Side-chain changes in a minibinder against glutathione gamma-glutamylcysteinyltransferase

A tryptophan on a beta strand is the most distinctive residue of the site examined on glutathione gamma-glutamylcysteinyltransferase. All structures and outcomes described here were computed, and none was measured.

Target sequence: MTADDVKKGGMTLAQLSALLSSHNNVSAQATHASDLPLDAFRKLLRTNVASPSDRLLVNYNRPEVGQQGGGHISPVAAYSQLTDRALVMDVARYRYPASWVAVPDLWRAALAVDSASGLSRGVVVVRAAGGGGVVAQAPVHAVVGRR

Starting binder, 94 residues: EPFSPEEFIKSNPKDAKSFEKILAGKLSPDSPEFKKLAESIKKRLLKLEYHEIYAFAAFLYDLAYLAKANGEEAKYAGLKSLYKEIFPLLSFDN

Folding the sequences together gives this model.
């Protein structure tokens, strides 16, 4: 999967994970939302966004969260336990700025089947390979905001 | 030690004083004092790691939510305005 391939047709969850894992300093673990009950999704958000050692990317269908378009990949930067909302950092800010999305809605959007794979969308946890330290931004930057 | 938004604010006494006025509903977002607070907070946040900036944003978000739920309109306005000032720092690119 090349950057040109991403521009043409977007990226399945498996392709996203593979692209991220192609970087020497990066470990990426994908989980399809069909395998991730809502409570587990909520716990993953809560624990991951508090950690400096990983990043959480969500692959979701934009219409399910009231947006135009199709599949999208955005990092989740924060979680509000008081409101059960996740701060989704949509890097295509000219269309949709960063917003607090209700966790059940985001989860439902991640459950949407990707026609390219026949599988649900989902999440990718990105970590620095070799344990510890902050996740390098450049590999994550290459995939965030693409369809 | 986990990042504390409260201790972040308290570590600059001038910012702490101005922030308390926001919490009391006594600092207008249009005032020069508010502008100075916002600039100081933004400058200090830029020295933090991303997860700390995001934790501070969540802190302001939660306080604004509670202020609105409690009908504290002036407090809500100040908190919402401060959140809007730091919003550009919430970019993943930073």
């Amino acid at each position: 999967m090349t950057a040109d391939d991403v521009k043409k047709g977007g990226m399945t969850l498996a392709q996203l994970s593979a692209l991220l894992s192609s970087h020497n300093n990066v470990s990426a673990q994908a989980t399809h939302a069909s395998d991730l009950p809502l409570d587990a999704f909520r716990k993953l958000l809560r624990t991951n966004v508090a950690s400096p050692s990983d990043r959480l990317l969500v692959n979701y269908n934009r219409p399910e969260v009231g947006q135009q378009g199709g599949g999208h990949i955005s990092p989740v930067a924060a979680y509000s336990q008081l409101t059960d909302r996740a701060l989704v950092m949509d890097v295509a800010r000219y269309r949709y700025p960063a917003s607090w999305v209700a966790v059940p809605d985001l989860w439902r959007a991640a459950l949407a089947v990707d026609s390219a794979s026949g599988l649900s969308r989902g999440v990718v946890v990105v970590r620095a390979a070799g344990g510890g330290g902050v996740v390098a931004q450049a590999p994550v930057h290459a995939v965030v905001g693409r369809r | 030690e986990p990042f504390s938004p409260e201790e972040f604010i308290k570590s600059n006494p001038k910012d702490a004083k101005s922030f308390e006025k926001i919490l009391a509903g006594k600092l207008s977002p249009d005032s020069p004092e508010f502008k100075k607070l916002a600039e100081s907070i933004k400058k200090r946040l830029l020295k933090l790691e991303y997860h700390e900036i995001y934790a501070f944003a969540a802190f302001l978000y939660d306080l604004a939510y509670l202020a609105k739920a409690n009908g504290e309109e002036a407090k809500y306005a100040g908190l919402k305005s401060l959140y809007k000032e730091i919003f550009p720092l919430l970019s993943f690119d930073n």

The starting binder had no reliably modelled pose. Each trial made changes to the binder and was compared with the baseline, the best design up to that point.

Trial 1. Y54F with Y61F was predicted to weaken binding. Both changes removed a hydroxyl from an aromatic ring in binder helix 4. The binder still had no settled placement, so contacts could not explain the result.

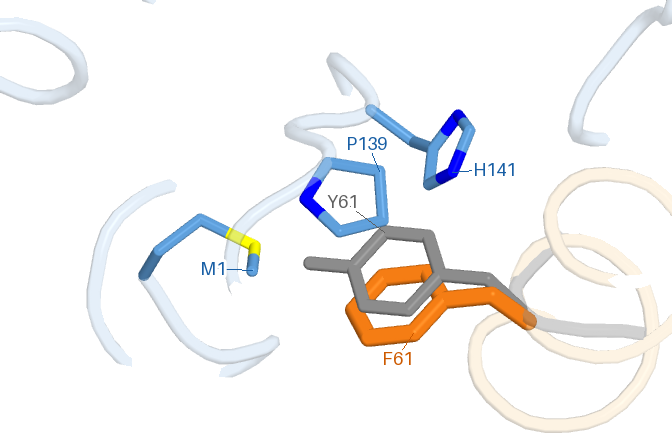
Y61F near target Met1, Pro139 and His141, with the old binder laid onto the new pose; old side chains are gray, new ones orange and target residues blue. In every panel, a dashed line is a polar contact in that particular model; only those that persist from model to model count as bonds in the text.

Trial 2. A58R and L66F were computed to be unfavorable. They added a long cationic side chain and an aromatic ring to helix 4, but the pose stayed too uncertain to interpret.

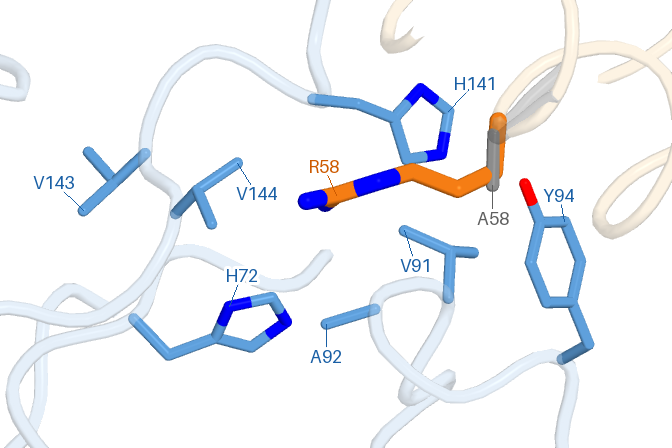
A58R near target His72, Tyr94 and His141, with the old binder laid onto the new pose.

Trial 3. Combining E49L, Y61E and N94D was predicted to weaken binding. A loop lost an acid, while helix 4 and the C-terminus each gained one. Again, no dependable contacts emerged.

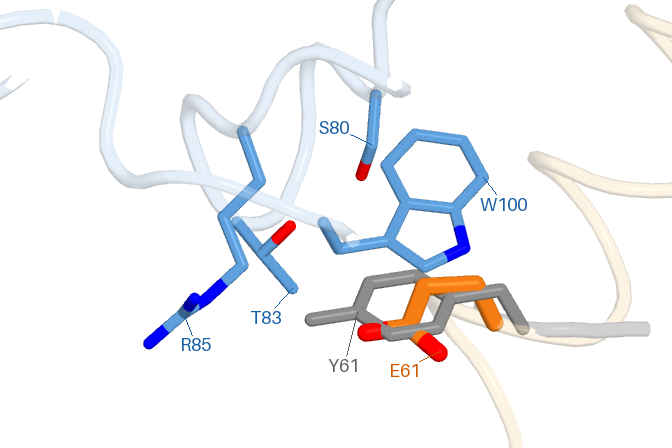
Y61E with target Ser80, Thr83, Arg85 and Trp100.

Trial 4. H51F, Y54E and D93L were computed to be unfavorable. Two positions became more hydrophobic and a helix 4 ring gave way to a carboxylate, with the binder's placement still unresolved. The starting design remained the baseline.

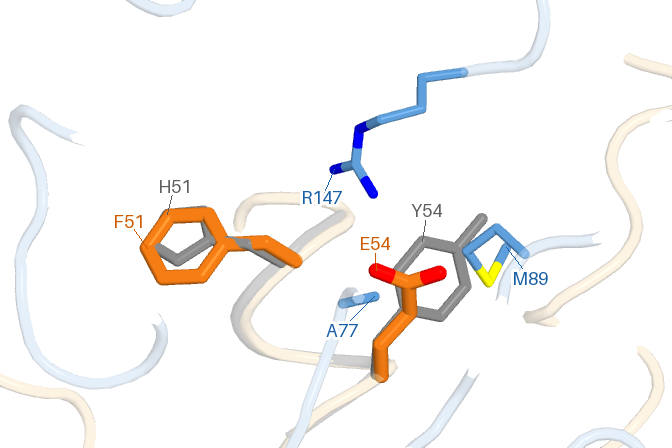
H51F and Y54E near target Ala77, Met89 and Arg147, with the old binder laid onto the new pose.

Trial 5. E49R with Y50I was predicted to strengthen binding, and both changes entered the baseline. A credible pose now appeared. Binder Arg49, in the loop before helix 4, lay against target Pro52, and Ile50, within that helix, grazed target Arg146. Arginine's long aliphatic stem can pack on a proline ring, although the charge reversal or the smaller residue at 50 could also have been responsible.

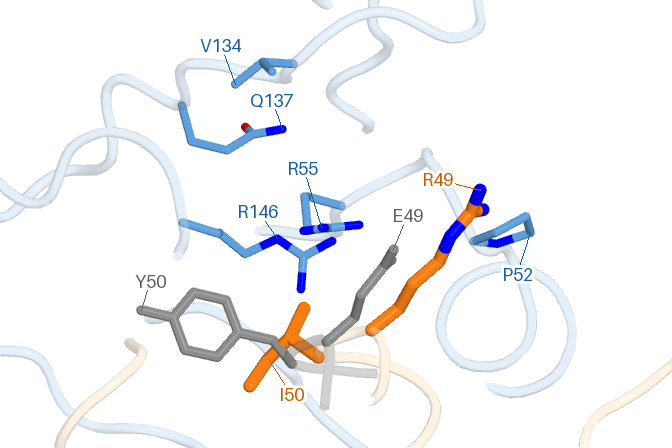
Y50I and E49R with target Pro52, Arg55, Gln137 and Arg146.

Trial 6. Y83W and D93V were computed to be strongly unfavorable. Binder Tyr83, in helix 5, had hydrogen-bonded to target Trp100, and Asp93, near the C-terminus, had brushed target Arg147. The variant had no reliable pose. A bulkier indole may have been unable to reproduce the tyrosine's bond, and valine removed a charge suited to a nearby arginine.

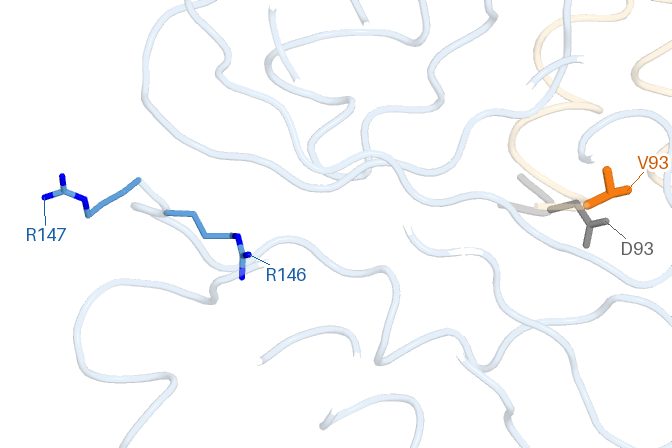
D93V with target Arg146 and Arg147.

Trial 7. H51D with Y61E was predicted to weaken binding greatly. In helix 4, His51 had rested on target Ser51 and Pro52, and Tyr61 on target Ser80, Thr83 and Trp100. The pose became uncertain, plausibly because carboxylates offer less packing surface than rings and are costly to bury.

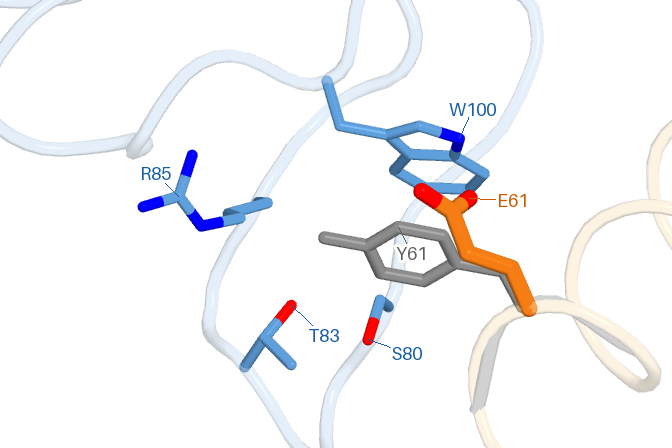
Y61E with target Ser80, Thr83, Arg85 and Trp100, the variant laid onto the earlier design's pose.

Trial 8. R49V, Y54L and L90Q were together computed to be highly unfavorable. Binder Arg49 had contacted target Pro52, Tyr54 had met target Ala77, and loop residue Leu90 had lightly touched target Leu87 and Met89. No dependable pose survived. Shorter side chains at 49 and 54, and a polar amide at 90, probably covered these nonpolar residues less well.

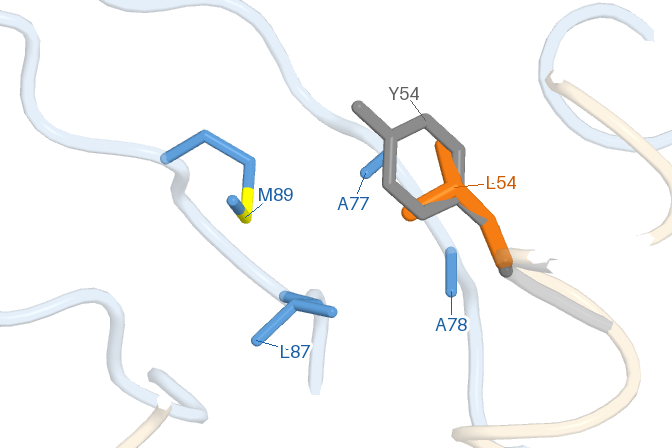
Y54L with target Ala77, Ala78, Leu87 and Met89, the variant laid onto the earlier design's pose.

Trial 9. Y61F, K84S and L89E were predicted to strengthen binding greatly, and all were carried into the baseline. Binder Phe61 kept the tyrosine's contacts with target Ser80, Thr83 and Trp100 and added Arg85. Position 84, in helix 5, made no lasting contact before or after. In the following loop, Glu89 skimmed target Ala98 and Ala142, where leucine had made no steady contact.

The pose also shifted. Binder Tyr54 gained packing on target Leu87 and Met89, and Asp62 on target Ser80. Binder Ala58, Leu66 and Phe87 lost their contacts with target Trp100, Leu82 and Ala98, respectively. Removing the hydroxyl may have let helix 4 seat better, but Y61F was not isolated, and it had been part of an unfavorable pair in trial 1.

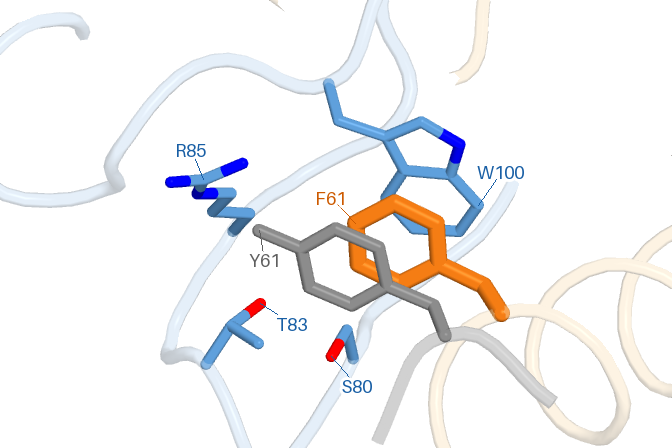
Y61F with target Ser80, Thr83, Arg85 and Trp100.

Trial 10. Y54R and F92E were computed to be strongly unfavorable. Binder Tyr54 had packed among target Ala77, Leu87, Met89 and Val143, while loop residue Phe92 had just reached target Trp100. With both rings replaced, the binder could not be placed reliably. A charge probably suited the nonpolar patch around position 54 poorly.

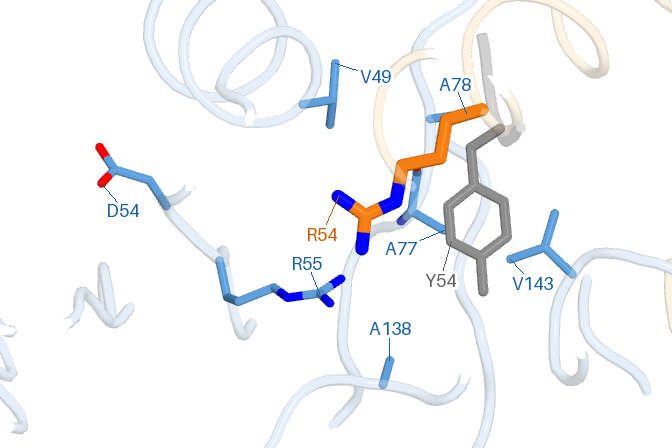
Y54R with target Val49, Asp54, Arg55, Ala77 and Val143.

Trial 11. K42Y, R49S and Y65F were predicted to weaken binding substantially. In helix 3, Tyr42 packed on target Val144 and Gly145, as lysine had. Ser49 lost target Pro52, and Phe65, in helix 4, kept target Thr83 but lost Leu82. Binder Asp62 also stopped packing on target Ser80, and Ser91 lost its hydrogen bond to the target Ala98 backbone. These losses apparently outweighed a new hydrogen bond from binder His51 to the target Ser51 backbone and new packing of binder Leu66 and Phe87 on target Leu82 and Val144.

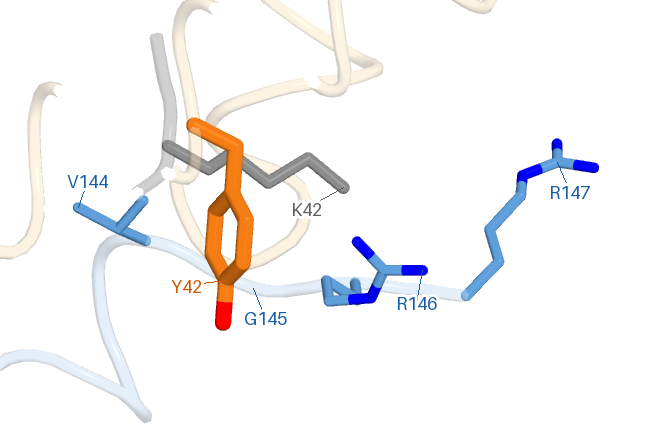
K42Y with target Val144, Gly145, Arg146 and Arg147.

Trial 12. R49V, A57R and F61E were computed to be very unfavorable, and the pose lost its definition. Binder Arg49 had lain on target Pro52, Ala57 in helix 4 had grazed target Trp100, and Phe61 had covered target Ser80, Thr83, Arg85 and Trp100. Arginine may have crowded the tryptophan, and any attraction between Glu61 and target Arg85 did not rescue the combination.

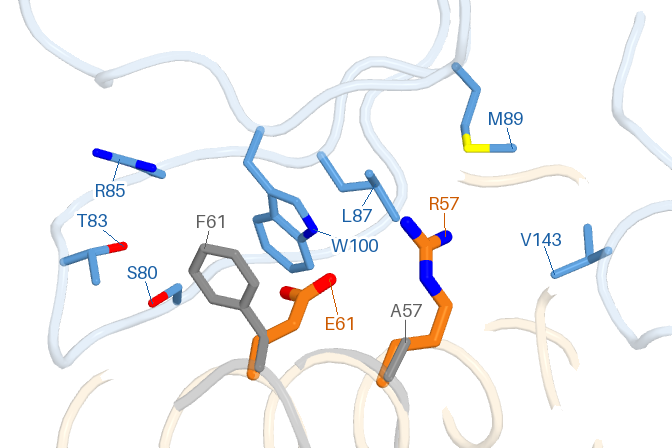
F61E and A57R with target Ser80, Thr83, Arg85 and Trp100, the variant laid onto the earlier design's pose.

Trial 13. R49E, F61Y and E89L, each restoring a starting residue, were predicted to weaken binding sharply. The binder adopted a different pose. Glu49 lost target Pro52, Tyr61 lost target Arg85 while keeping its other partners, and Leu89 no longer reached target Ala98 or Ala142. The result supported the replaced residues as a group.

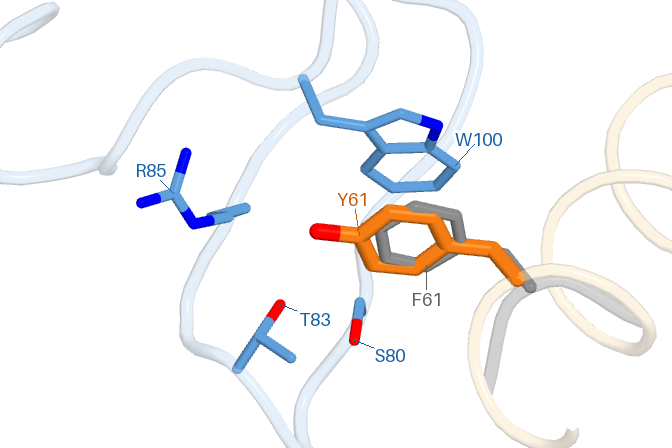
F61Y with target Ser80, Thr83, Arg85 and Trp100.

Trial 14. Y54F with Y65M left predicted binding essentially unchanged, and the baseline was retained. Binder Phe54 kept target Ala77, Leu87 and Met89 but lost Val143, while Met65 kept target Thr83 but lost Leu82. Neither tyrosine hydroxyl appeared essential here. Since position 65 had also lost Leu82 in trial 11, that loss alone was unlikely to explain the earlier decline.

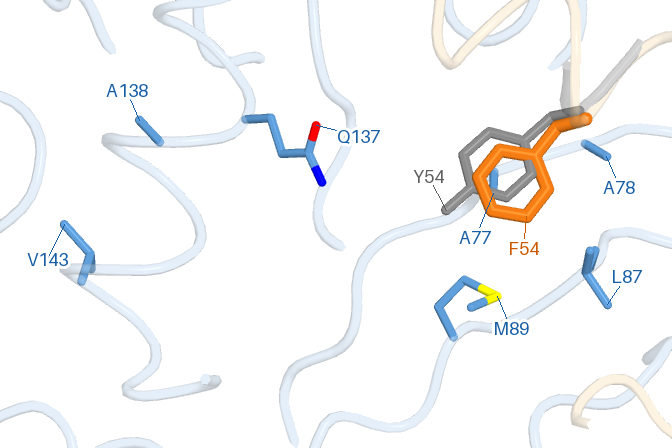
Y54F with target Ala77, Leu87, Met89 and Val143.

Trial 15. L46H, Y54F and E89F were computed to be strongly unfavorable. The binder moved to another surface. In helix 3, position 46 left target Val140 and Val144 to pack on and hydrogen-bond with target His23. Binder Phe54 moved to target Leu57, Pro75 and Val91, and Phe89 traded the light alanine contacts for target Met11, Leu16 and Leu19. Y54F had been tolerated in trial 14, so a polar ring against the valines or a new hydrophobic ring at 89 seemed the likelier cause.

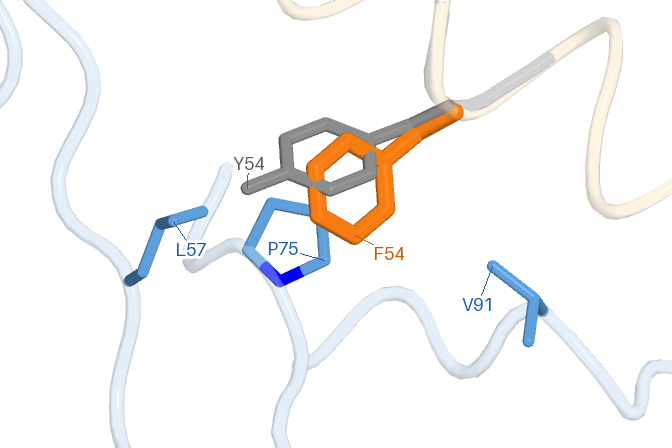
Y54F with target Leu57, Pro75 and Val91, the old binder laid onto the new pose.

The best design came from trial 9 and carried E49R, Y50I, Y61F, K84S and L89E. It had a confidently modelled interface and was predicted to bind far more strongly than the start.

Final sequence: EPFSPEEFIKSNPKDAKSFEKILAGKLSPDSPEFKKLAESIKKRLLKLRIHEIYAFAAFLFDLAYLAKANGEEAKYAGLKSLYSEIFPELSFDN

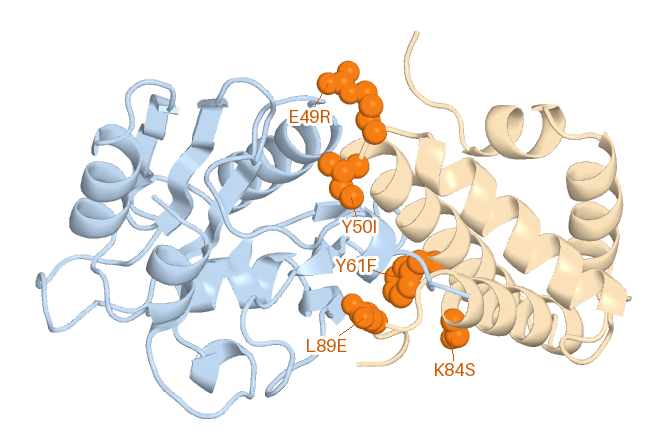
The final complex, with the target pale blue, the binder pale orange and side chains that differ from the start as orange spheres.

The predictions favored a binder whose helix 4 presented uncharged rings: phenylalanine at 61 against target Ser80, Thr83, Arg85 and Trp100, and tyrosine or phenylalanine at 54 against target Ala77, Leu87 and Met89. Binder Arg49 and His51 covered target Pro52, while aliphatic Leu45, Leu46, Ile50 and Ile53 covered target Val140 and Val144. Tyrosine or methionine served at 65, beside target Thr83.

Modelled hydrogen bonds linked binder Asp62 to target Ser80, binder Tyr83 and Asn94 to target Trp100, binder Ser91 to the target Ala98 backbone, and the binder Ile86 backbone to target Gly145. The predictions disfavored combinations that put charges at binder 51, 54, 57 or 61, shortened Arg49, enlarged Tyr83, made 46 or 90 polar, or replaced Glu89 with a hydrophobic residue. Because every trial combined changes, these individual preferences remained inferences.